Client: The target is a thioredoxin-like fold domain-containing protein from unclassified Gammaproteobacteria.

Target sequence: MHIRFVKKIKADGNPCRKCIEVEQRLKDAGLLSRIDQIVIADETDLQSEGMRLAREYKVETAPFFIVENDAGETMVYTIFLKFLKEVLQPELTQKHHVSS

Starting nanobody, numbered sequentially along the chain: QVQLQESGGGLVQAGGSLRLSCKASGITISDFIMTWYRQAPGKERELVALIDSGGYTFTVDSVKGRFTISRDNVQNTVYLEMNNLKPEDTAVYYCNAVNFDRGLNYWGQGTQVTVSS

Computed backbone of the complex, before any changes:
């Protein structure tokens, strides 16, 4: 399984705040090592790898995760908590979500 | 004024159970990702468990199967049910509330949990 974490740098040169918070939460949970590659989507450089990936997968938000399984199937996650449950904690994903 | 007030900590023997509560005022917890963190002396703060606005939960591997996060939206309270406690669970436990889209991040004062062998 191969996991790419795509972070945005905004047109003003500052990192997106949600990207900072999501990365910090991965670090605080001891999960940052589960990320195989960090990719930058630089809004001032439309040819940056992250901007190309955003266009390829038609993603308009940041951050997002690109997950490739061993069978070569690719899943894109734009919702952090869904990524945690379905990719990083698969033992809990066999249960359906309990409505609240 | 936003306030997160943790309670339910204390001294417990190994193998015992505690339930922590985090009562919020000034925010509606269902609009936030609610997270329990802990910090032991001399160690970095670590994330333990979280619950999002839709009720999805996540628990780190070191406490998986032993700790359960839940919430009561009517009481505006988040819980951490801790079972089969071990001495390495000894820490100050903090409640955290985050709304990424609004740029809001709030912390409680913490509650001490001490697990004796």
């Amino acid at each position: 399984m191969h996991i790419r974490f795509v972070k945005k740098i905004k047109a003003d040169g500052n990192p997106c705040r949600k990207c900072i918070e999501v990365e910090q939460r991965l670090k605080d949970a001891g999960l940052l090592s589960r990320i195989d590659q960090i990719v930058i989507a630089d809004e001032t450089d439309l040819q940056s790898e992250g901007m190309r990936l955003a266009r390829e997968y038609k993603v308009e938000t940041a951050p997002f995760f690109i997950v490739e399984n061993d069978a070569g199937e690719t899943m894109v996650y734009t919702i952090f908590l869904k990524f945690l449950k379905e990719v990083l904690q698969p033992e809990l994903t066999q249960k359906h979500h309990v409505s609240s | 004024q936003v306030q997160l007030q943790e309670s339910g900590g204390g001294l417990v023997q190994a193998g015992g159970s505690l339930r922590l509560s985090c009562k919020a005022s000034g925010i509606t917890i269902s609009d936030f990702i609610m997270t329990w963190y802990r910090q032991a002396p001399g160690k970095e703060r670590e994330l333990v468990a979280l619950i999002d606005s839709g009720g999805y939960t996540f628990t780190v591997d070191s406490v998986k199967g032993r700790f359960t996060i839940s919430r009561d939206n009517v009481q505006n309270t988040v819980y951490l049910e801790m079972n089969n406690l071990k001495p390495e669970d000894t820490a100050v436990y903090y409640c955290n509330a985050v709304n990424f889209d609004r740029g809001l991040n709030y912390w409680g004062q913490g509650t001490q949990v001490t697990v004796s062998s």

Consultant: Every structure and outcome here comes from a prediction model, with no binding measurements behind it.

Client: What happens when the binder goes from aspartate 101 to proline?

Consultant: Asp101, in CDR3, only grazes the target's Lys18. The mutant ranks lower and has no reliable pose. With so little contact to lose, the cost may come from proline restricting the loop's backbone.

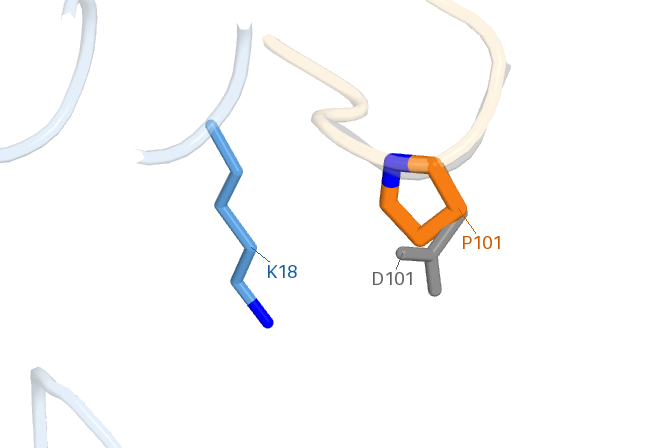
Aspartate 101 to proline near target Lys18, with the old side chain gray, the new one orange and target residues blue. Dashes in these pictures mark polar contacts in a single prediction; the text goes by what most predictions agree on, which may be fewer bonds.

Client: And phenylalanine 58 to histidine?

Consultant: Phe58, in CDR2, rests against the target's Leu31, Leu84 and Gln89. Histidine ranks lower, and its placement is uncertain. A smaller, more polar ring probably suits those leucines less well.

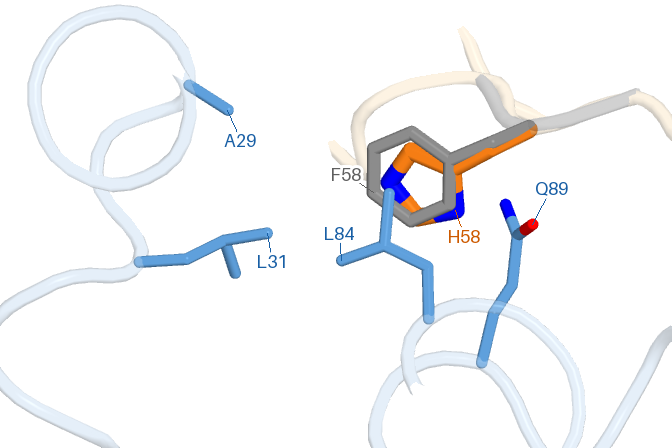
Phenylalanine 58 to histidine, with target Leu31, Leu84 and Gln89.

Client: How about asparagine 96 to leucine?

Consultant: Asn96, in CDR3, hydrogen-bonds to the target's Arg25. This mutant ranks lower, without a dependable docking position. Leucine's side chain cannot accept a hydrogen bond from arginine, which is the likely problem.

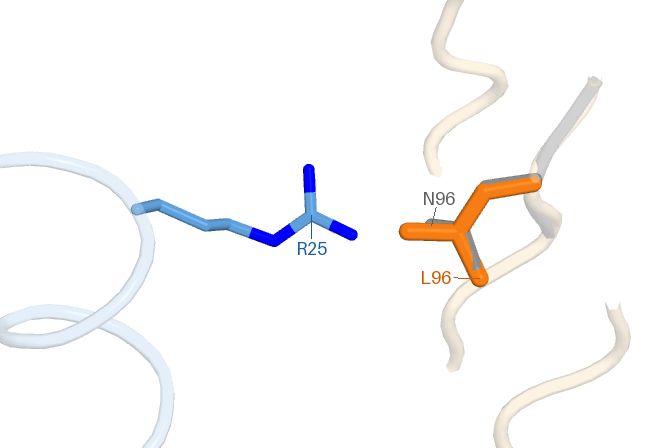
Asparagine 96 to leucine beside target Arg25.

Client: What does glycine 103 to arginine do?

Consultant: The backbone of Gly103, also in CDR3, hydrogen-bonds to the target's Arg17. The edit lowers the ranking and leaves the complex ill-defined. The two arginines may repel each other, or the loop may need glycine's flexibility.

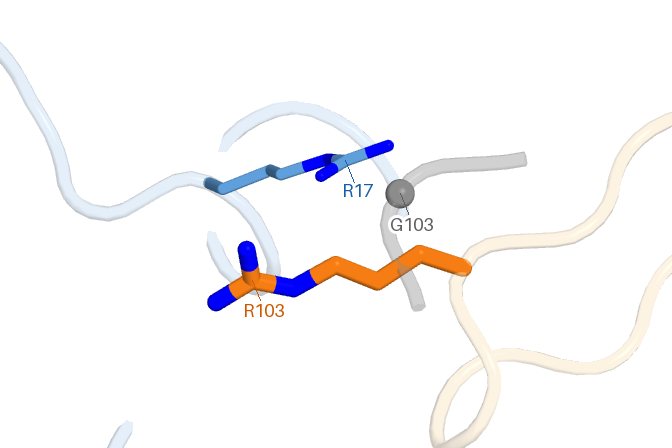
Glycine 103 to arginine beside target Arg17.

Client: What about phenylalanine 58 to glycine?

Consultant: That removes the ring lying against the target's Leu31, Leu84 and Gln89. The result ranks lower, with no trustworthy pose. Glycine presumably leaves this largely hydrophobic patch uncovered and may loosen the binder's strand.

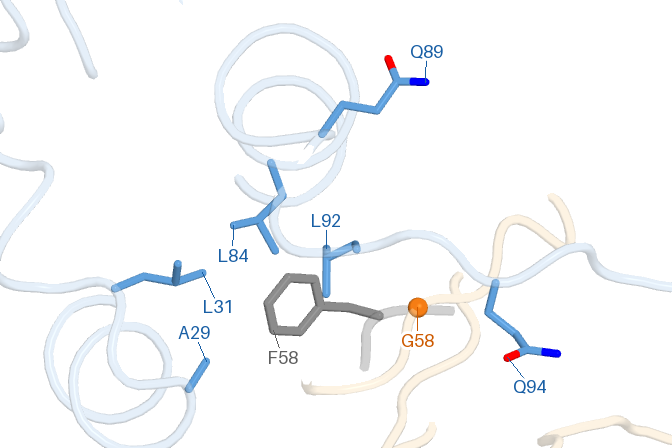
Phenylalanine 58 to glycine, with target residues including Leu31, Leu84 and Gln89.

Client: How does aspartate 52 to valine fare?

Consultant: Asp52, in CDR2, leans on the target's Leu81. Valine ranks lower, and no clear binding mode emerges. The contact doesn't explain this, since valine should suit a leucine neighbor. Perhaps aspartate helps shape the CDR2 turn.

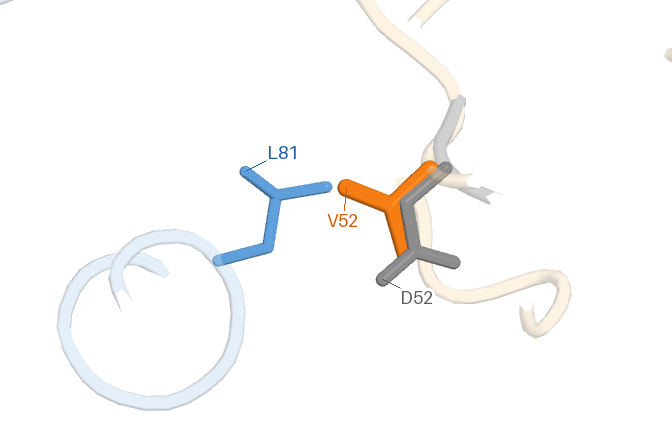
Aspartate 52 to valine beside target Leu81.

Client: And phenylalanine 100 to tyrosine?

Consultant: Phe100, in CDR3, nestles among Lys18, Glu21, Val22 and Arg25 on a target helix. Tyrosine ranks lower, with an uncertain pose. Its extra hydroxyl may lack room or a hydrogen-bond partner. The starting design remains the template, the one on which edits are made.

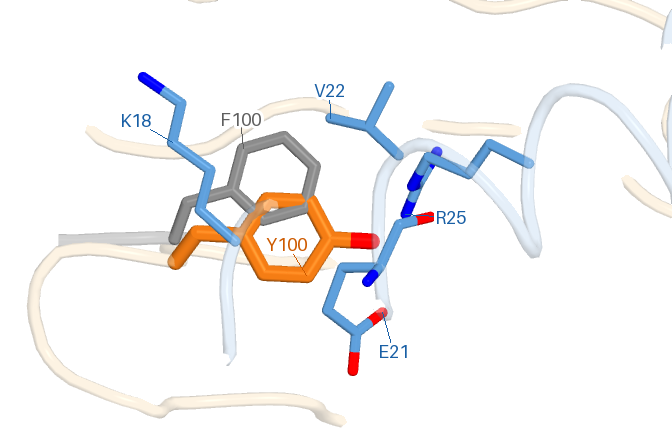
Phenylalanine 100 to tyrosine among target Lys18, Glu21, Val22 and Arg25.

Client: What about tyrosine 56 to leucine?

Consultant: Tyr56, in CDR2, lies against the target's Lys85 and hydrogen-bonds to its backbone. The mutant ranks far higher and becomes the template. Leu56 touches both Leu81 and Lys85 on the target, and the binder's Thr57 gains a backbone hydrogen bond to Lys85, although its Ile33 loses contact with Leu81. The compact hydrophobic side chain probably fits this helix better, letting the neighboring backbone settle against it.

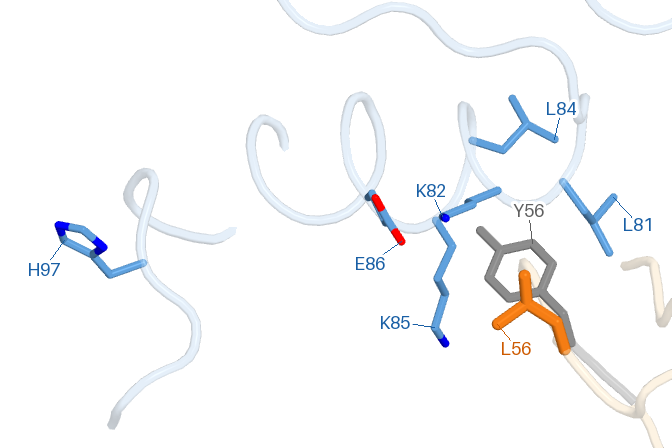
Tyrosine 56 to leucine, with target residues including Leu81, Lys82 and Lys85.

Client: Suppose threonine 57 to histidine comes with phenylalanine 58 to leucine?

Consultant: Thr57 makes that backbone bond to the target's Lys85, while Phe58 covers its Leu31, Leu84 and Gln89. Together the edits rank far lower, and the binder cannot be placed with confidence. Losing the phenyl ring is a plausible cause, but this mutant doesn't separate the two edits.

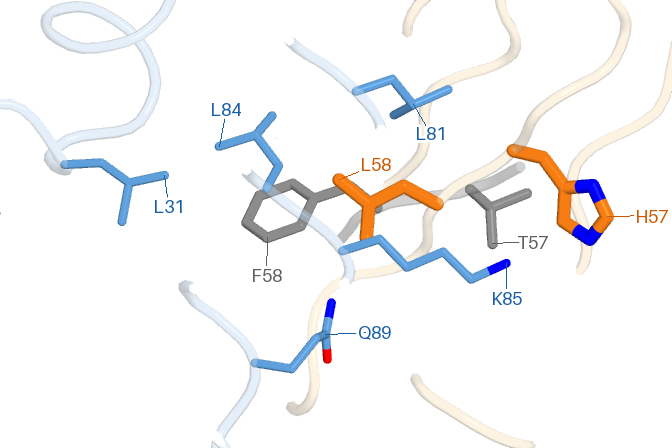
Threonine 57 to histidine and phenylalanine 58 to leucine, near target Leu31, Leu84, Lys85 and Gln89.

Client: How does leucine 56 to alanine compare?

Consultant: Leu56 contacts the target's Leu81 and Lys85. Alanine ranks lower than the template. It keeps Leu81 but loses Lys85, while the binder's Asp61 picks up the target's Leu92. Leucine seems to offer reach that alanine lacks, without tyrosine's bulk.

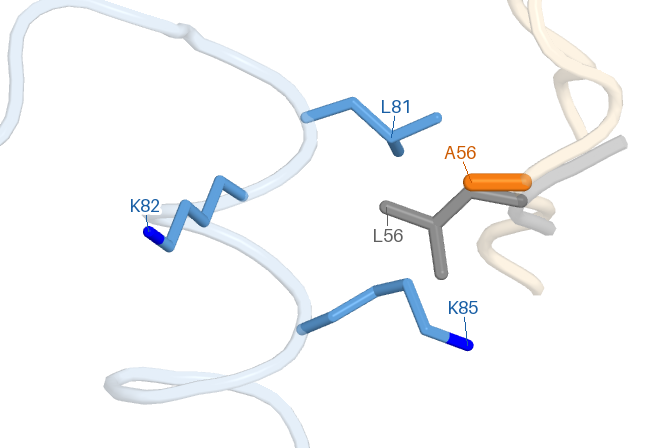
Leucine 56 to alanine, with target Leu81, Lys82 and Lys85.

Client: And leucine 50 to valine with aspartate 52 to threonine?

Consultant: Both original CDR2 residues press against the target's Leu81. The pair ranks far lower and yields no credible pose. Side chains that branch close to the backbone might distort the surface meeting Leu81, though neither edit can be singled out.

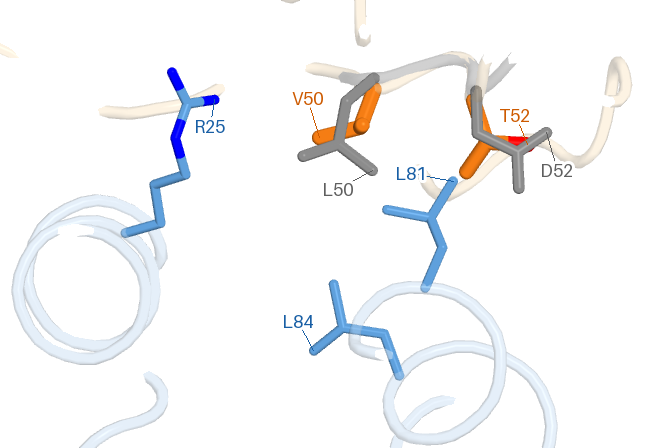
Leucine 50 to valine and aspartate 52 to threonine, with target Arg25, Leu81 and Leu84.

Client: What of phenylalanine 58 to asparagine plus phenylalanine 100 to glutamine?

Consultant: Phe58 meets the target's Leu31, Leu84 and Gln89, and Phe100 its Lys18, Glu21, Val22 and Arg25. This mutant ranks far lower, with its docking unresolved. Polar amides probably replace the rings' broad nonpolar surfaces poorly, but each edit's share is unknown.

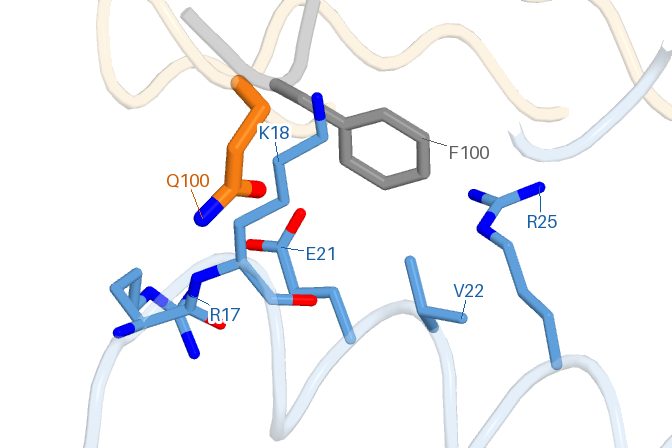
Phenylalanine 100 to glutamine, with target Arg17, Lys18, Glu21, Val22 and Arg25.

Client: What does aspartate 52 to leucine give?

Consultant: Asp52 sits against the target's Leu81 in this template too. The ranking is far lower, and the new contacts can't be read reliably. Taken with valine and the threonine pair, this suggests that aspartate's charge or shape matters more here than added hydrophobic surface.

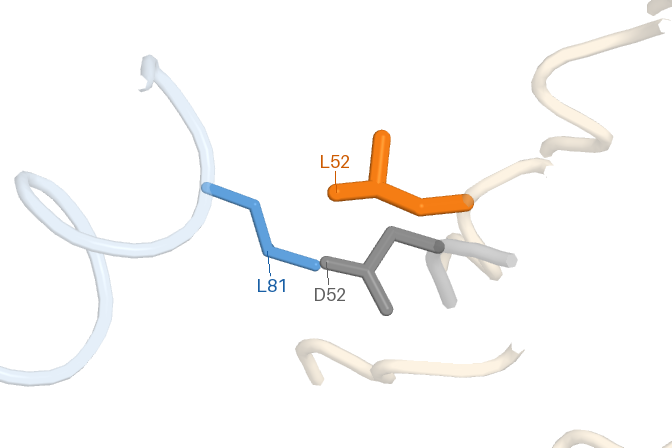
Aspartate 52 to leucine beside target Leu81.

Client: And phenylalanine 58 to asparagine alone?

Consultant: This again replaces the ring on the target's Leu31, Leu84 and Gln89. It ranks far lower, with no convincing pose. So this edit is damaging even with the binder's Phe100 intact, likely because a small amide is a poor partner for leucines.

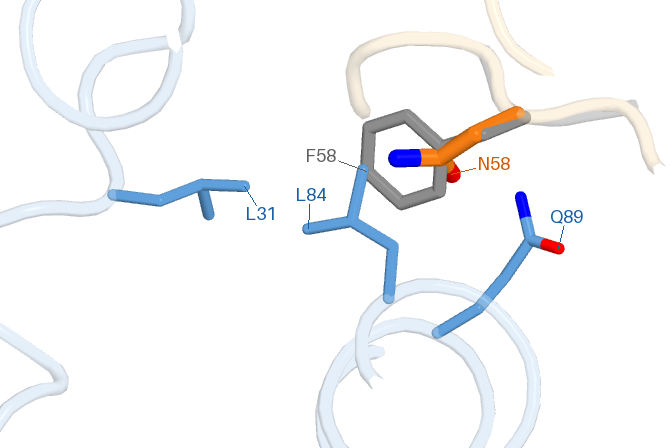
Phenylalanine 58 to asparagine, with target Leu31, Leu84 and Gln89.

Client: How about phenylalanine 58 to valine?

Consultant: That puts a smaller hydrophobic group where the ring meets the same three target residues. Valine ranks far lower, and its position is unclear. Hydrophobicity alone appears insufficient, and the patch probably needs the ring's size and flat face.

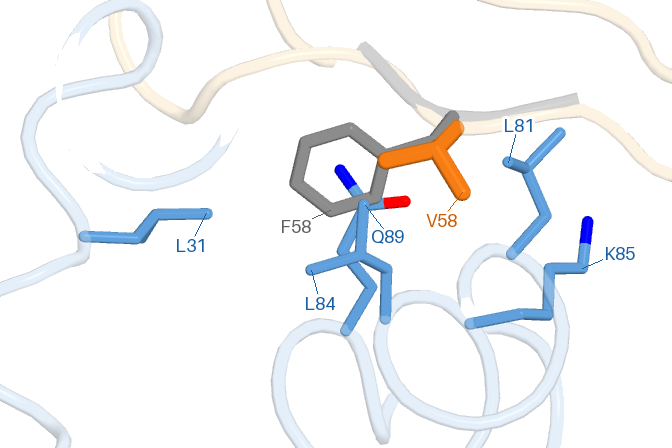
Phenylalanine 58 to valine, with target residues including Leu31, Leu84 and Gln89.

Client: What happens with isoleucine 33 to leucine?

Consultant: Ile33, in CDR1, has no consistent target contact in the template. Leucine ranks far higher, and this mutant is the new template. Leu33 only brushes the target's Arg25 and Leu81. Elsewhere, the binder's Leu56 gains target Lys82, and its Thr35 loses a hydrogen bond to Arg25. These small shifts don't account for so large a gain; moving the side chain's branch may help nearby residues fit.

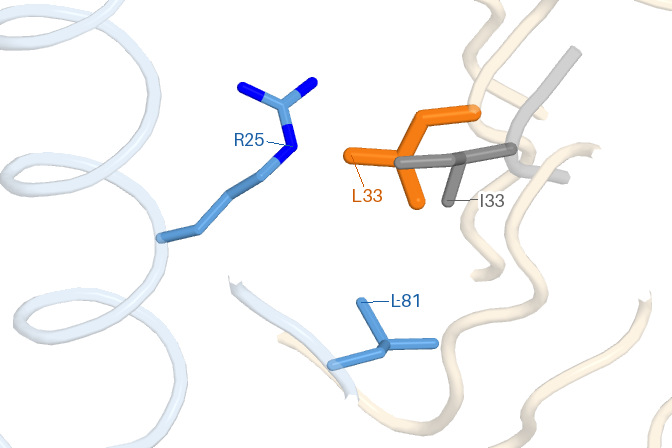
Isoleucine 33 to leucine, with target Arg25 and Leu81.

Client: And leucine 50 to proline?

Consultant: Leu50 rests on the target's Leu81. The mutant ranks about the same, so the template keeps leucine. Pro50 still touches Leu81, the binder's Thr35 regains its hydrogen bond to target Arg25, and its Tyr37 loses one to target Asp28. Those changes may roughly cancel.

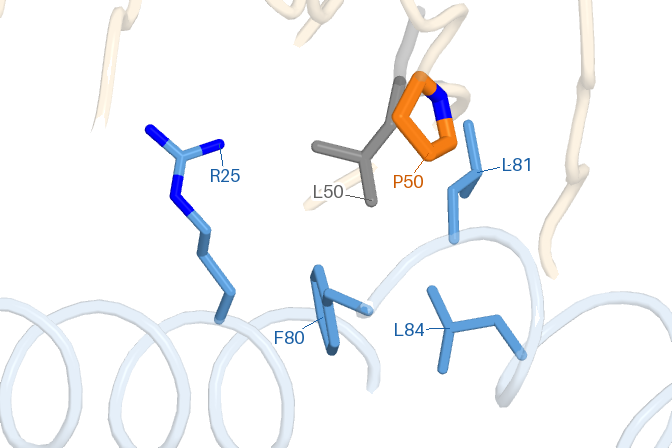
Leucine 50 to proline, with target Arg25, Phe80, Leu81 and Leu84.

Client: What about threonine 57 to glycine with valine 98 to leucine?

Consultant: Thr57 bonds through its backbone to the target's Lys85, and Val98, in CDR3, just reaches the target's Glu21 and Arg25. The pair ranks higher and is carried forward. Gly57 keeps the backbone bond, while Leu98 sits firmly against Glu21 and Arg25. The binder's Asp61 gains a hydrogen bond to target Gln89, and its Asn105 loses one to Glu21. Leucine's longer reach may help, as may glycine's flexibility, but neither edit is isolated.

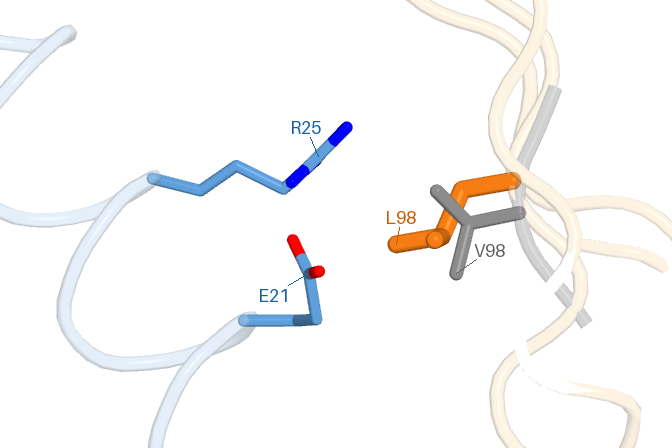
Valine 98 to leucine, with target Glu21 and Arg25.

Client: Which design is best overall?

Consultant: That last mutant, which ranks far higher than the start and has a confidently predicted interface. It carries isoleucine 33 to leucine, tyrosine 56 to leucine, threonine 57 to glycine and valine 98 to leucine.

Final sequence: QVQLQESGGGLVQAGGSLRLSCKASGITISDFLMTWYRQAPGKERELVALIDSGGLGFTVDSVKGRFTISRDNVQNTVYLEMNNLKPEDTAVYYCNALNFDRGLNYWGQGTQVTVSS

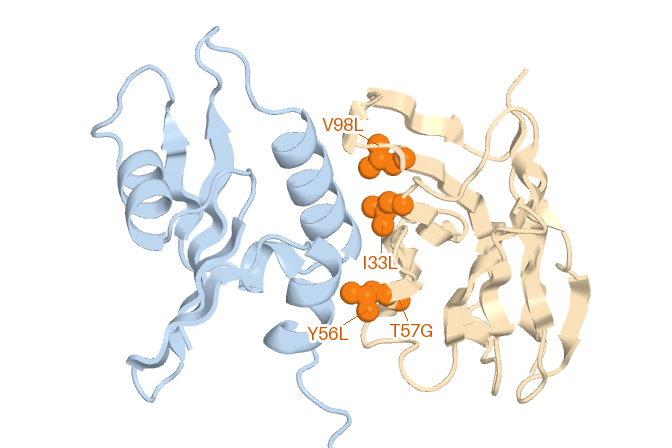
The whole final complex, with the target pale blue, the binder pale orange and side chains that differ from the start as orange spheres.

Client: So what does this target want from a binder?

Consultant: The predictions favor well-fitted nonpolar side chains on two patches. Around the target's Leu31, Leu81, Leu84 and Lys85, they favor Phe58 and Leu56 in CDR2, with backbone hydrogen bonds from binder positions 57 and 59. Along the target helix from Lys18 to Arg25, they favor the binder's Phe100 and, at least alongside Gly57, Leu98, probably because long charged side chains also offer carbon surface. Between the patches, binder position 33 prefers leucine to isoleucine, and position 50 accepts leucine or proline.

They also favor keeping the binder's Asn96 as a polar partner for target Arg25, along with its Asp52, Asp101 and Gly103. Framework residues Tyr37 and Leu47 hold the target's Asp28, though no mutant tests them. The edits to avoid, on these predictions, are smaller or more polar residues at 58, hydrophobic replacements at 52 or 96, an added hydroxyl at 100, proline at 101 and arginine at 103.